# Designing a minibinder for a bacterial lipoyl-binding domain-containing protein

The target is a bacterial lipoyl-binding domain-containing protein.

Target sequence: MSEEIKSPTFPESVADGTIANWVKKEGEAVSQDEVIAEIETDKVVLEVLAPSDGKISKIHKNEGDTVLSAELIGEFISGDSEELKTQTVEEEKPKETATDLESSQDNW

Starting binder sequence: SRYYYLYVLRMLRRELREVYRRYGGYYARMVRYYILYRLPMSPEMKNKLENIMEKLFEKLAAEN

Predicted starting complex, target first:
Amino acid sequence: MSEEIKSPTFPESVADGTIANWVKKEGEAVSQDEVIAEIETDKVVLEVLAPSDGKISKIHKNEGDTVLSAELIGEFISGDSEELKTQTVEEEKPKETATDLESSQDNW
Amino acid sequence: SRYYYLYVLRMLRRELREVYRRYGGYYARMVRYYILYRLPMSPEMKNKLENIMEKLFEKLAAEN
């Protein structure tokens, strides 16, 4: 299902914001409530959260663009997060632990 | 870092908007250059901030 990604509601003292960065790229899988974009205002950084598990299908407002409260900034496809869970098939042994240890010990 | 980038962006957005409105786009661009030149950040990050600030200036120009 395609859903709209909108900027959050701004405080009354904030008229607009600037998209500081898109934390996630088009096609990158995300989990519900994961931060996908950040909007800088005069007072506070506002975070745009993923409405569900899925991925960003389209970005309408790019980094540096001005956005208003509750404005359409992109499009989202829900229900595709299962394709990201290919690593869960590795439950037969804790390979993640071994991989994490190598990453942590990769210091030479 | 991400925190440093966001902090700088907030300061630039606030300060340069005020400079633009009081002194005009030429002076605001000079102040932008002065600030970005001196900041300890990568050239890639400086270019990103410069592009974002230019978009801000375009919006301010459209208001008048």

All structures and binding effects described here are predicted by computation, not measured in a laboratory.

## Helices 1 and 3 at the target surface

How does p.Arg2Lys + p.Arg13Gln + p.Ile52Val compare with the starting binder, the initial working design?

The calculation strongly disfavors it. In helix 1, the binder's Arg13 forms salt bridges with target Asp16 and Asp42, hydrogen-bonds to Thr18 and the Asp16 backbone, and rests against Gly17 and Thr41. Neutral glutamine cannot make salt bridges, a plausible cause. However, Arg2, paired with target Glu38, and Ile52, lying against target Gly64, also change, and the variant has no reliable pose to inspect.

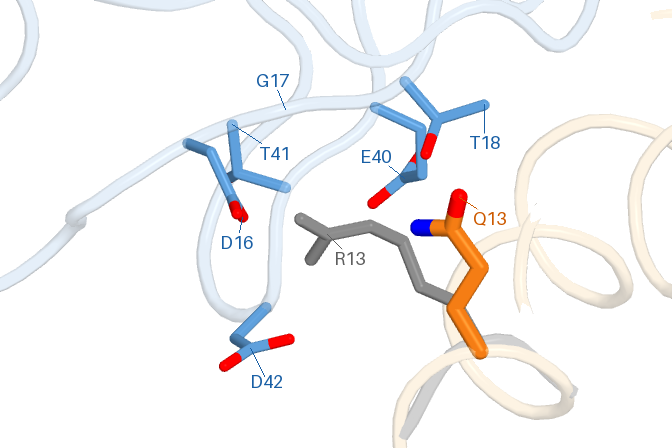
The p.Arg13Gln variant is overlaid on the earlier pose near target Asp16, Thr18 and Asp42, with the old side chain gray, the new one orange and target residues blue. Only one of the repeated predictions is pictured each time, with dashes for its possible hydrogen bonds; the text goes by what most predictions agree on, which may be fewer bonds.

What does p.Arg22Ile + p.Arg38Gln + p.Ile52Phe do?

Predicted affinity falls sharply, and the binder's placement becomes uncertain. Binder Arg22 in helix 1 and Arg38 in helix 2 have no lasting target contact, whereas Ile52 in helix 3 meets target Gly64. A phenyl ring may fit poorly so close to the target backbone. Losing the arginines could also matter, by reducing attraction to an acidic surface.

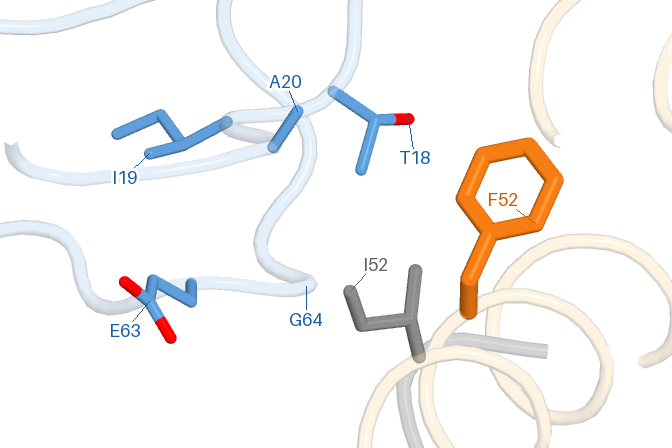
The p.Ile52Phe mutation is shown near target Ala20, Glu63 and Gly64.

Where does p.Leu9Phe + p.Lys48Leu + p.Ile52Gln stand against the working design?

It scores far below it. The binder's Leu9 lies against target Ala20 and Glu40, and its Lys48 pairs with target Glu63. The variant enlarges the former, removes the latter's charge and puts a polar group at position 52. Any of these could explain why no dependable complex emerges.

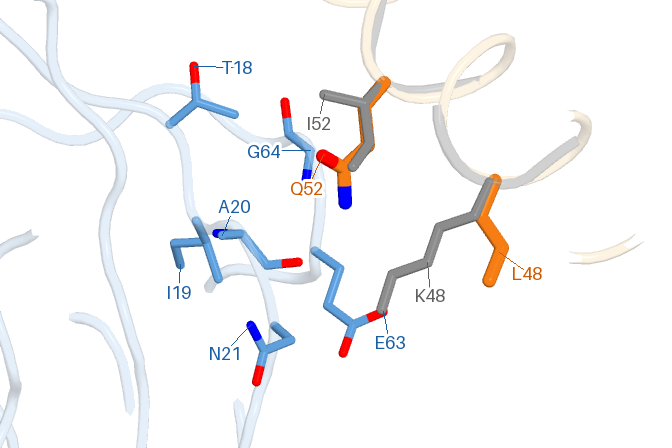
An overlay on the earlier pose shows p.Lys48Leu + p.Ile52Gln near target Ala20, Glu63 and Gly64.

What follows from p.Arg2Glu + p.Lys55Ala + p.Lys59Ser?

These mutations are predicted to weaken binding greatly, leaving no trustworthy pose. Glutamate at binder position 2 would face a like charge in target Glu38. In helix 3, Lys55 pairs with target Asp65, hydrogen-bonds to the Glu63 backbone and touches Gly64, while Lys59 rests on Thr66. Alanine and serine are uncharged and probably too short to replace them.

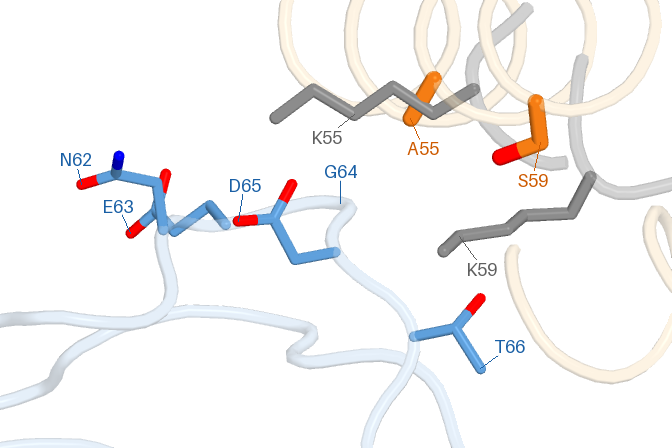
The p.Lys55Ala + p.Lys59Ser mutations are overlaid on the earlier pose beside target Glu63, Asp65 and Thr66.

How does the binder fare with p.Tyr5Ile + p.Arg14Ser + p.Ile52Pro?

It is heavily disfavored by the calculation, which cannot place it with confidence. In helix 1, Tyr5 sits against target Ala20 and hydrogen-bonds to its backbone, which an isoleucine side chain cannot do. Serine would lack Arg14's reach toward target Asp42. Proline, with no backbone amide hydrogen, may also distort helix 3.

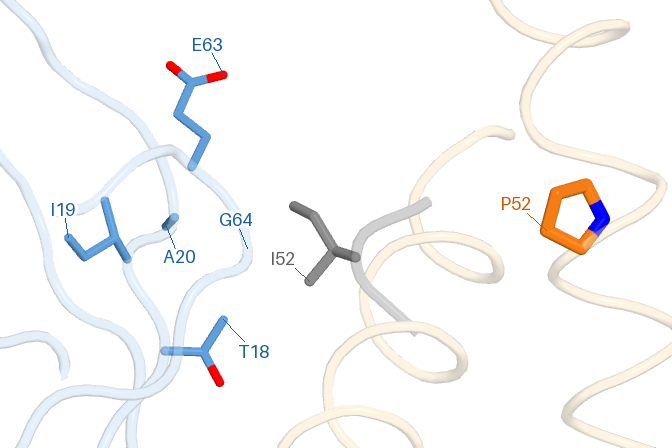
The p.Ile52Pro variant is laid onto the earlier pose near target Ala20, Glu63 and Gly64.

What is the effect of p.Arg2Lys + p.Met53Ala + p.Lys59His?

Predicted affinity rises, and this variant becomes the working design. The binder's Lys2 preserves the salt bridge with target Glu38 and now also nestles against it. His59 keeps the contact with target Thr66, while position 53 in helix 3 has no stable target contact before or after.

Elsewhere, binder Arg10 gains a hydrogen bond to the target's Thr41 backbone, Arg13 settles against Thr18 and Glu40, and Arg17 loses its salt bridge with Asp42. A closer fit of helix 1 may explain the gain, though no mutation can be credited alone. Lys2 also appeared in the first trial, so that loss more likely arose at position 13 or 52.

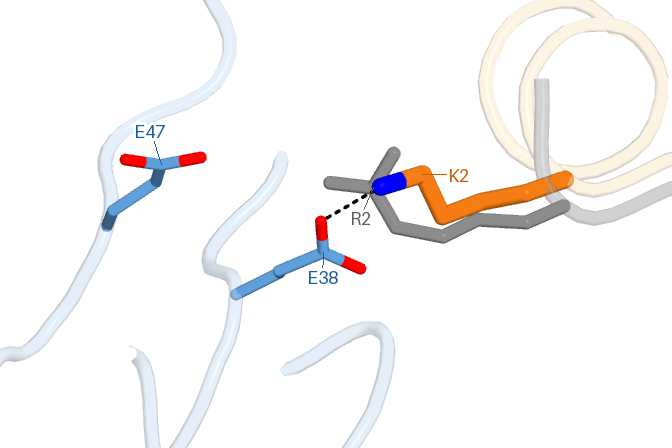
The p.Arg2Lys mutation is shown with target Glu38 and Glu47.

## Helix 1 and the target loop from Thr41 to Val44

Does p.Leu6Ile + p.Arg10Ile + p.Lys55Arg help or hurt?

The variant scores well below the working design. Binder Arg10 forms a salt bridge with target Glu40, lies along Glu40, Asp42 and Lys43, and hydrogen-bonds to the Thr41 and Lys43 backbones. Isoleucine offers neither charge nor side-chain hydrogen bonds. The other changes, at Leu6 against target Val45 and at Lys55, are chemically milder, so position 10 is the main suspect, though no reliable pose confirms this.

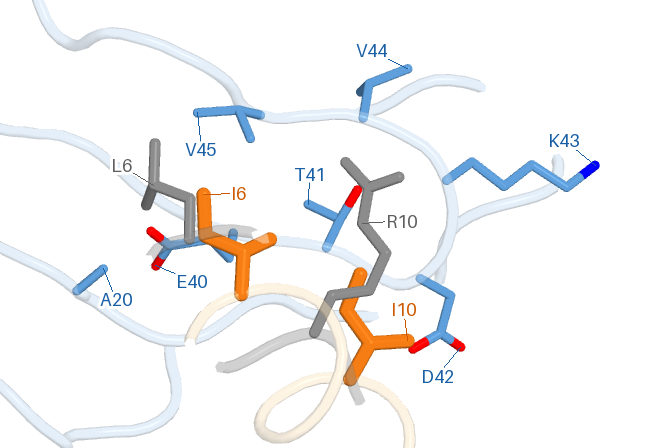
The p.Arg10Ile + p.Leu6Ile mutations are shown near target Glu40, Lys43 and Val45.

What happens with p.Tyr5Phe + p.Arg10Glu + p.Arg13Glu?

Predicted affinity drops steeply, and no credible complex forms. Glutamates at binder positions 10 and 13 would face target Asp16, Glu40 and Asp42, probably turning attraction into repulsion. Phenylalanine also lacks the Tyr5 hydroxyl available for bonding to the target's Ala20 backbone.

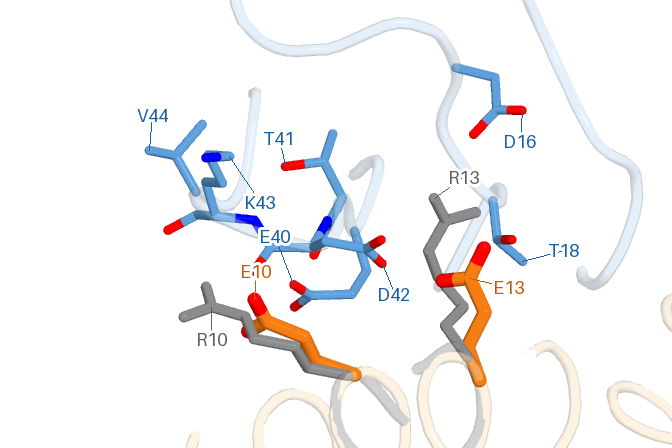
An overlay on the earlier pose shows p.Arg13Glu + p.Arg10Glu near target Asp16, Glu40 and Asp42.

How does the calculation treat p.Arg10Ile + p.Gly25Ala + p.Lys48Arg?

It disfavors the variant by a wide margin and finds no convincing pose. Binder Gly25 in helix 2 has no persistent target contact. Lys48 now hydrogen-bonds to target Asn21 as well as pairing with Glu63, and arginine could in principle do both. Isoleucine at position 10 has now fared poorly with different partners, adding to the suspicion that the target loop needs arginine's polar tip.

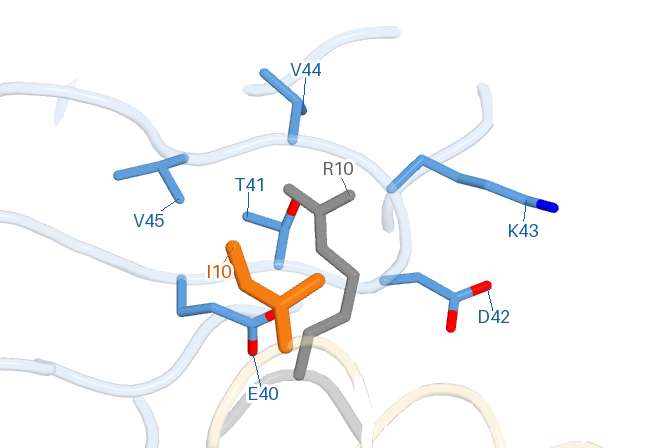
The p.Arg10Ile mutation is shown beside target Glu40, Thr41, Asp42 and Lys43.

What is predicted for p.Lys2Glu + p.Arg10Asn + p.Lys55Ala?

Binding is predicted to weaken severely, with no clear binding orientation. Asparagine can donate hydrogen bonds but lacks the length and charge of binder Arg10. The variant also gives up the charges that pair with target Glu38 and Asp65, so the loss may be spread across the interface.

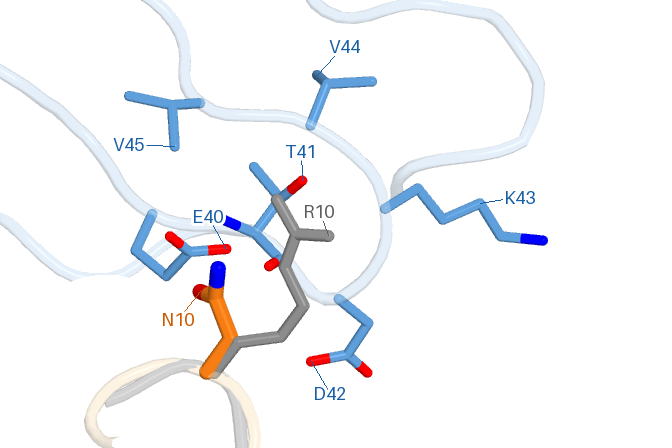
The p.Arg10Asn variant is overlaid on the earlier pose near target Glu40, Thr41 and Lys43.

How does p.Arg10Asn + p.Arg17Tyr + p.Ile52Lys compare with the working design?

It too scores far lower, without a dependable pose. Besides losing Arg10, the binder loses Arg17 of helix 1, which currently pairs with target Asp16. Lysine at position 52 supplies a positive charge, but where a nonpolar side chain had covered target Gly64. Placement of charge may therefore matter as much as its amount.

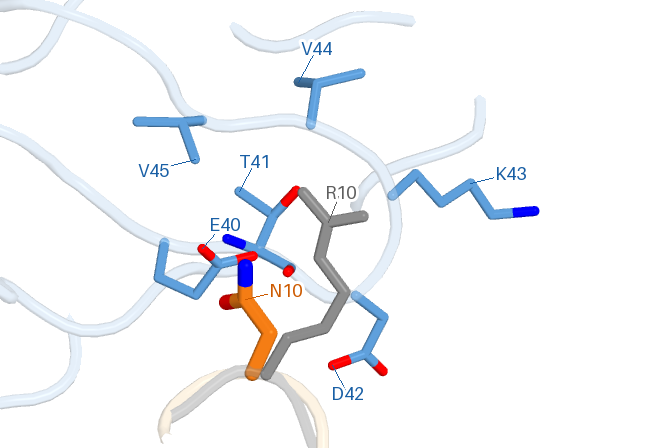
The p.Arg10Asn mutation is laid onto the earlier pose beside target Glu40, Asp42 and Val44.

## Contacts around target Asp16, Glu38, Asp42 and Asp65

What does p.Arg14Glu + p.Arg17Glu + p.Lys55Arg do to the design?

The calculation weighs heavily against it and leaves its position unresolved. Binder Arg14 lies against target Asp42 and hydrogen-bonds to its backbone, while Arg17 pairs with Asp16. Glutamates would probably repel both aspartates. Arginine at position 55 preserves the charge there and is a less obvious cause.

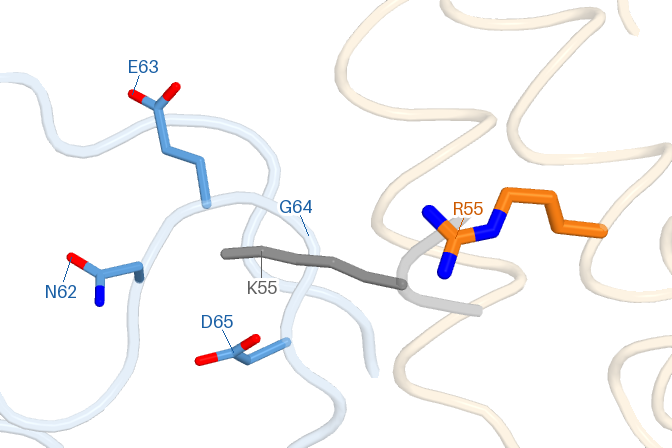
An overlay on the earlier pose shows p.Lys55Arg near target Glu63, Gly64 and Asp65.

Which way does p.Lys2Arg + p.Gly25Ala + p.His59Lys move the prediction?

Predicted affinity falls, though less drastically than in the previous trial. Binder Arg2 still forms the salt bridge with target Glu38 but loses the close packing, Lys59 still touches Thr66, and Ala25 makes no steady target contact. Arg17 regains its pairing with target Asp42, while Arg10 loses its hydrogen bond to the Thr41 backbone. Restoring the starting residues at positions 2 and 59 thus reverses several earlier contact changes. This suggests that Lys2, His59 or both are useful, although Ala25 could also carry a cost.

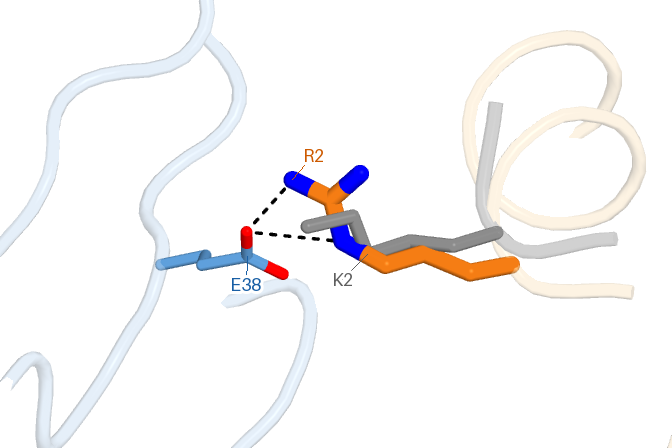
The p.Lys2Arg mutation is shown beside target Glu38.

What comes of p.Arg14His + p.Arg17Gln + p.Lys48Leu?

This combination is predicted to weaken binding greatly. Histidine is shorter than arginine and usually neutral, and glutamine and leucine are uncharged. The binder thus loses positive groups facing target Asp42, Asp16 and Glu63. With no reliable pose this remains an inference, but it suggests that removing these charges can be costly even without reversing them.

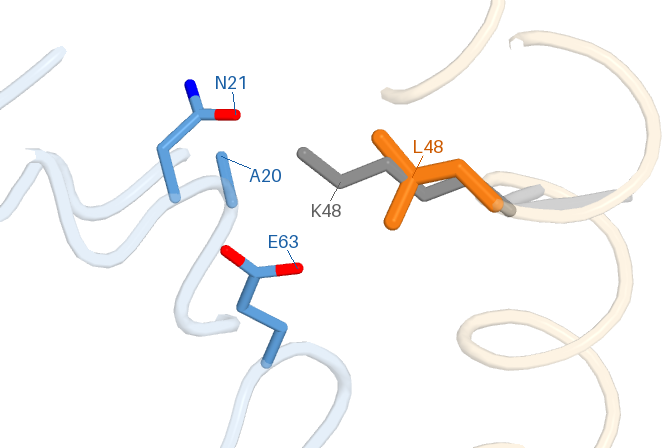
The p.Lys48Leu variant is overlaid on the earlier pose near target Ala20, Asn21 and Glu63.

How does p.Arg32Met + p.Lys55Arg + p.Leu56Phe fare?

It scores above the working design and takes its place. Binder Arg55 retains the salt bridge with target Asp65, but not lysine's contacts with Glu63 and Gly64. Its helix 3 neighbor Phe56 just grazes target Asp16 and Thr66, where leucine had no lasting contact. Position 32 in helix 2 remains without a stable target contact.

In helix 1, Leu9 gains packing against target Thr18, Arg10 against Val44, and Arg17 pairs with Asp42 again. Meanwhile Lys2 loses its packing against Glu38, Arg13 its packing against Thr18, and Arg10 its bond to the Thr41 backbone. These mixed changes do not clearly explain the gain. Since Arg55 is tolerated here, its partner mutations probably caused the losses in the earlier trials that included it.

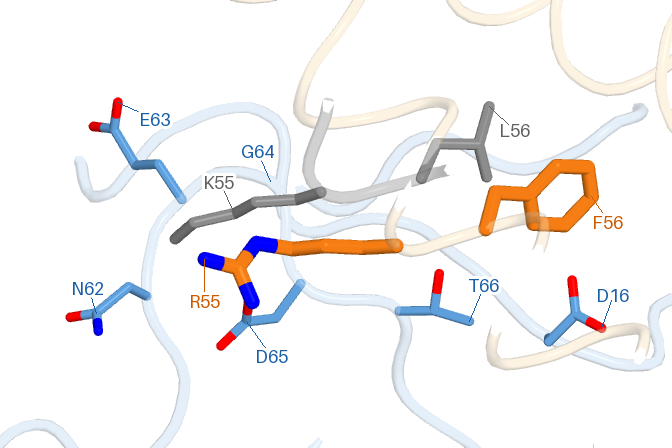
The p.Lys55Arg + p.Leu56Phe mutations are shown near target Asp16, Asp65 and Thr66.

What is the result of p.Arg13Ser + p.Arg14Ile + p.Arg55Asn?

Predicted affinity falls a long way, and the pose becomes unreliable. Serine is probably too short to span target Asp16 and Asp42 as binder Arg13 does, and asparagine cannot form a salt bridge with Asp65. Isoleucine removes Arg14's like-charge approach to target Lys43, but also its ability to hydrogen-bond to the Asp42 backbone. Any relief appears to be outweighed.

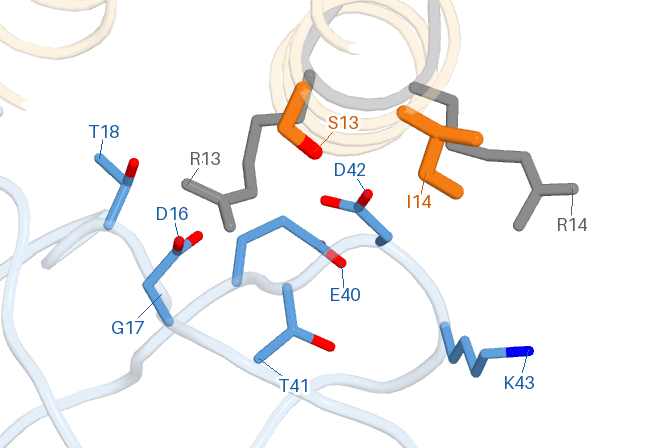
An overlay on the earlier pose shows p.Arg13Ser + p.Arg14Ile near target Asp16, Asp42 and Lys43.

## The interface as a whole

The best design carries p.Arg2Lys + p.Arg32Met + p.Met53Ala + p.Lys55Arg + p.Leu56Phe + p.Lys59His. It scores far above the starting binder, and its interface is predicted with confidence.

Final binder sequence: SKYYYLYVLRMLRRELREVYRRYGGYYARMVMYYILYRLPMSPEMKNKLENIAERFFEHLAAEN

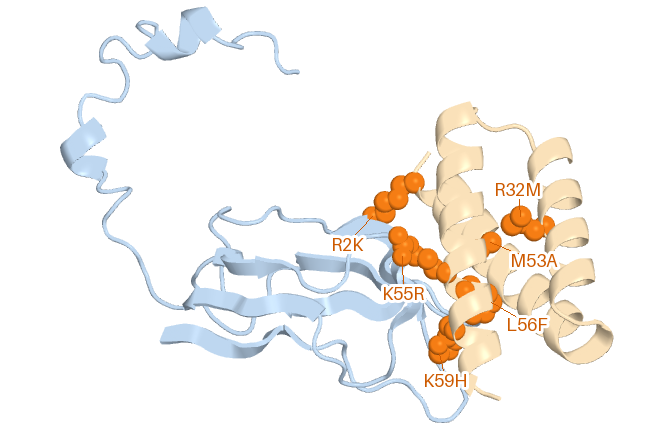
The whole final complex is shown with the target pale blue, the binder pale orange and the side chains that differ from the start as orange spheres.

The predictions favor long, positively charged side chains aimed at the target's acidic residues, although mutations were always tested in groups and individual roles are inferred. Helix 1 carries much of the interface: Arg10 meets target Glu40 and the Lys43 backbone, Arg13 and Arg17 both bridge Asp16 and Asp42, and Arg14 binds the Asp42 backbone. Around them, binder Lys2, Lys48 and Arg55 pair with target Glu38, Glu63 and Asp65, respectively.

Between the charges, the favored design keeps Tyr5 against target Ala20, Leu9 against Thr18, Ala20 and Glu40, and Ile52 against Gly64. Every variant that altered one of these scored far lower. Binder His59 touches target Thr66 and, in the final model, hydrogen-bonds to Asp16.

The predictions argue against neutral or acidic replacements for the interface arginines and for Lys48, against acid at position 2, and against reshaping position 52. Like charges remain close between binder Arg14 and target Lys43, and between the binder's own Glu63 and target Asp16. Whether relieving either alone would raise predicted affinity is untested.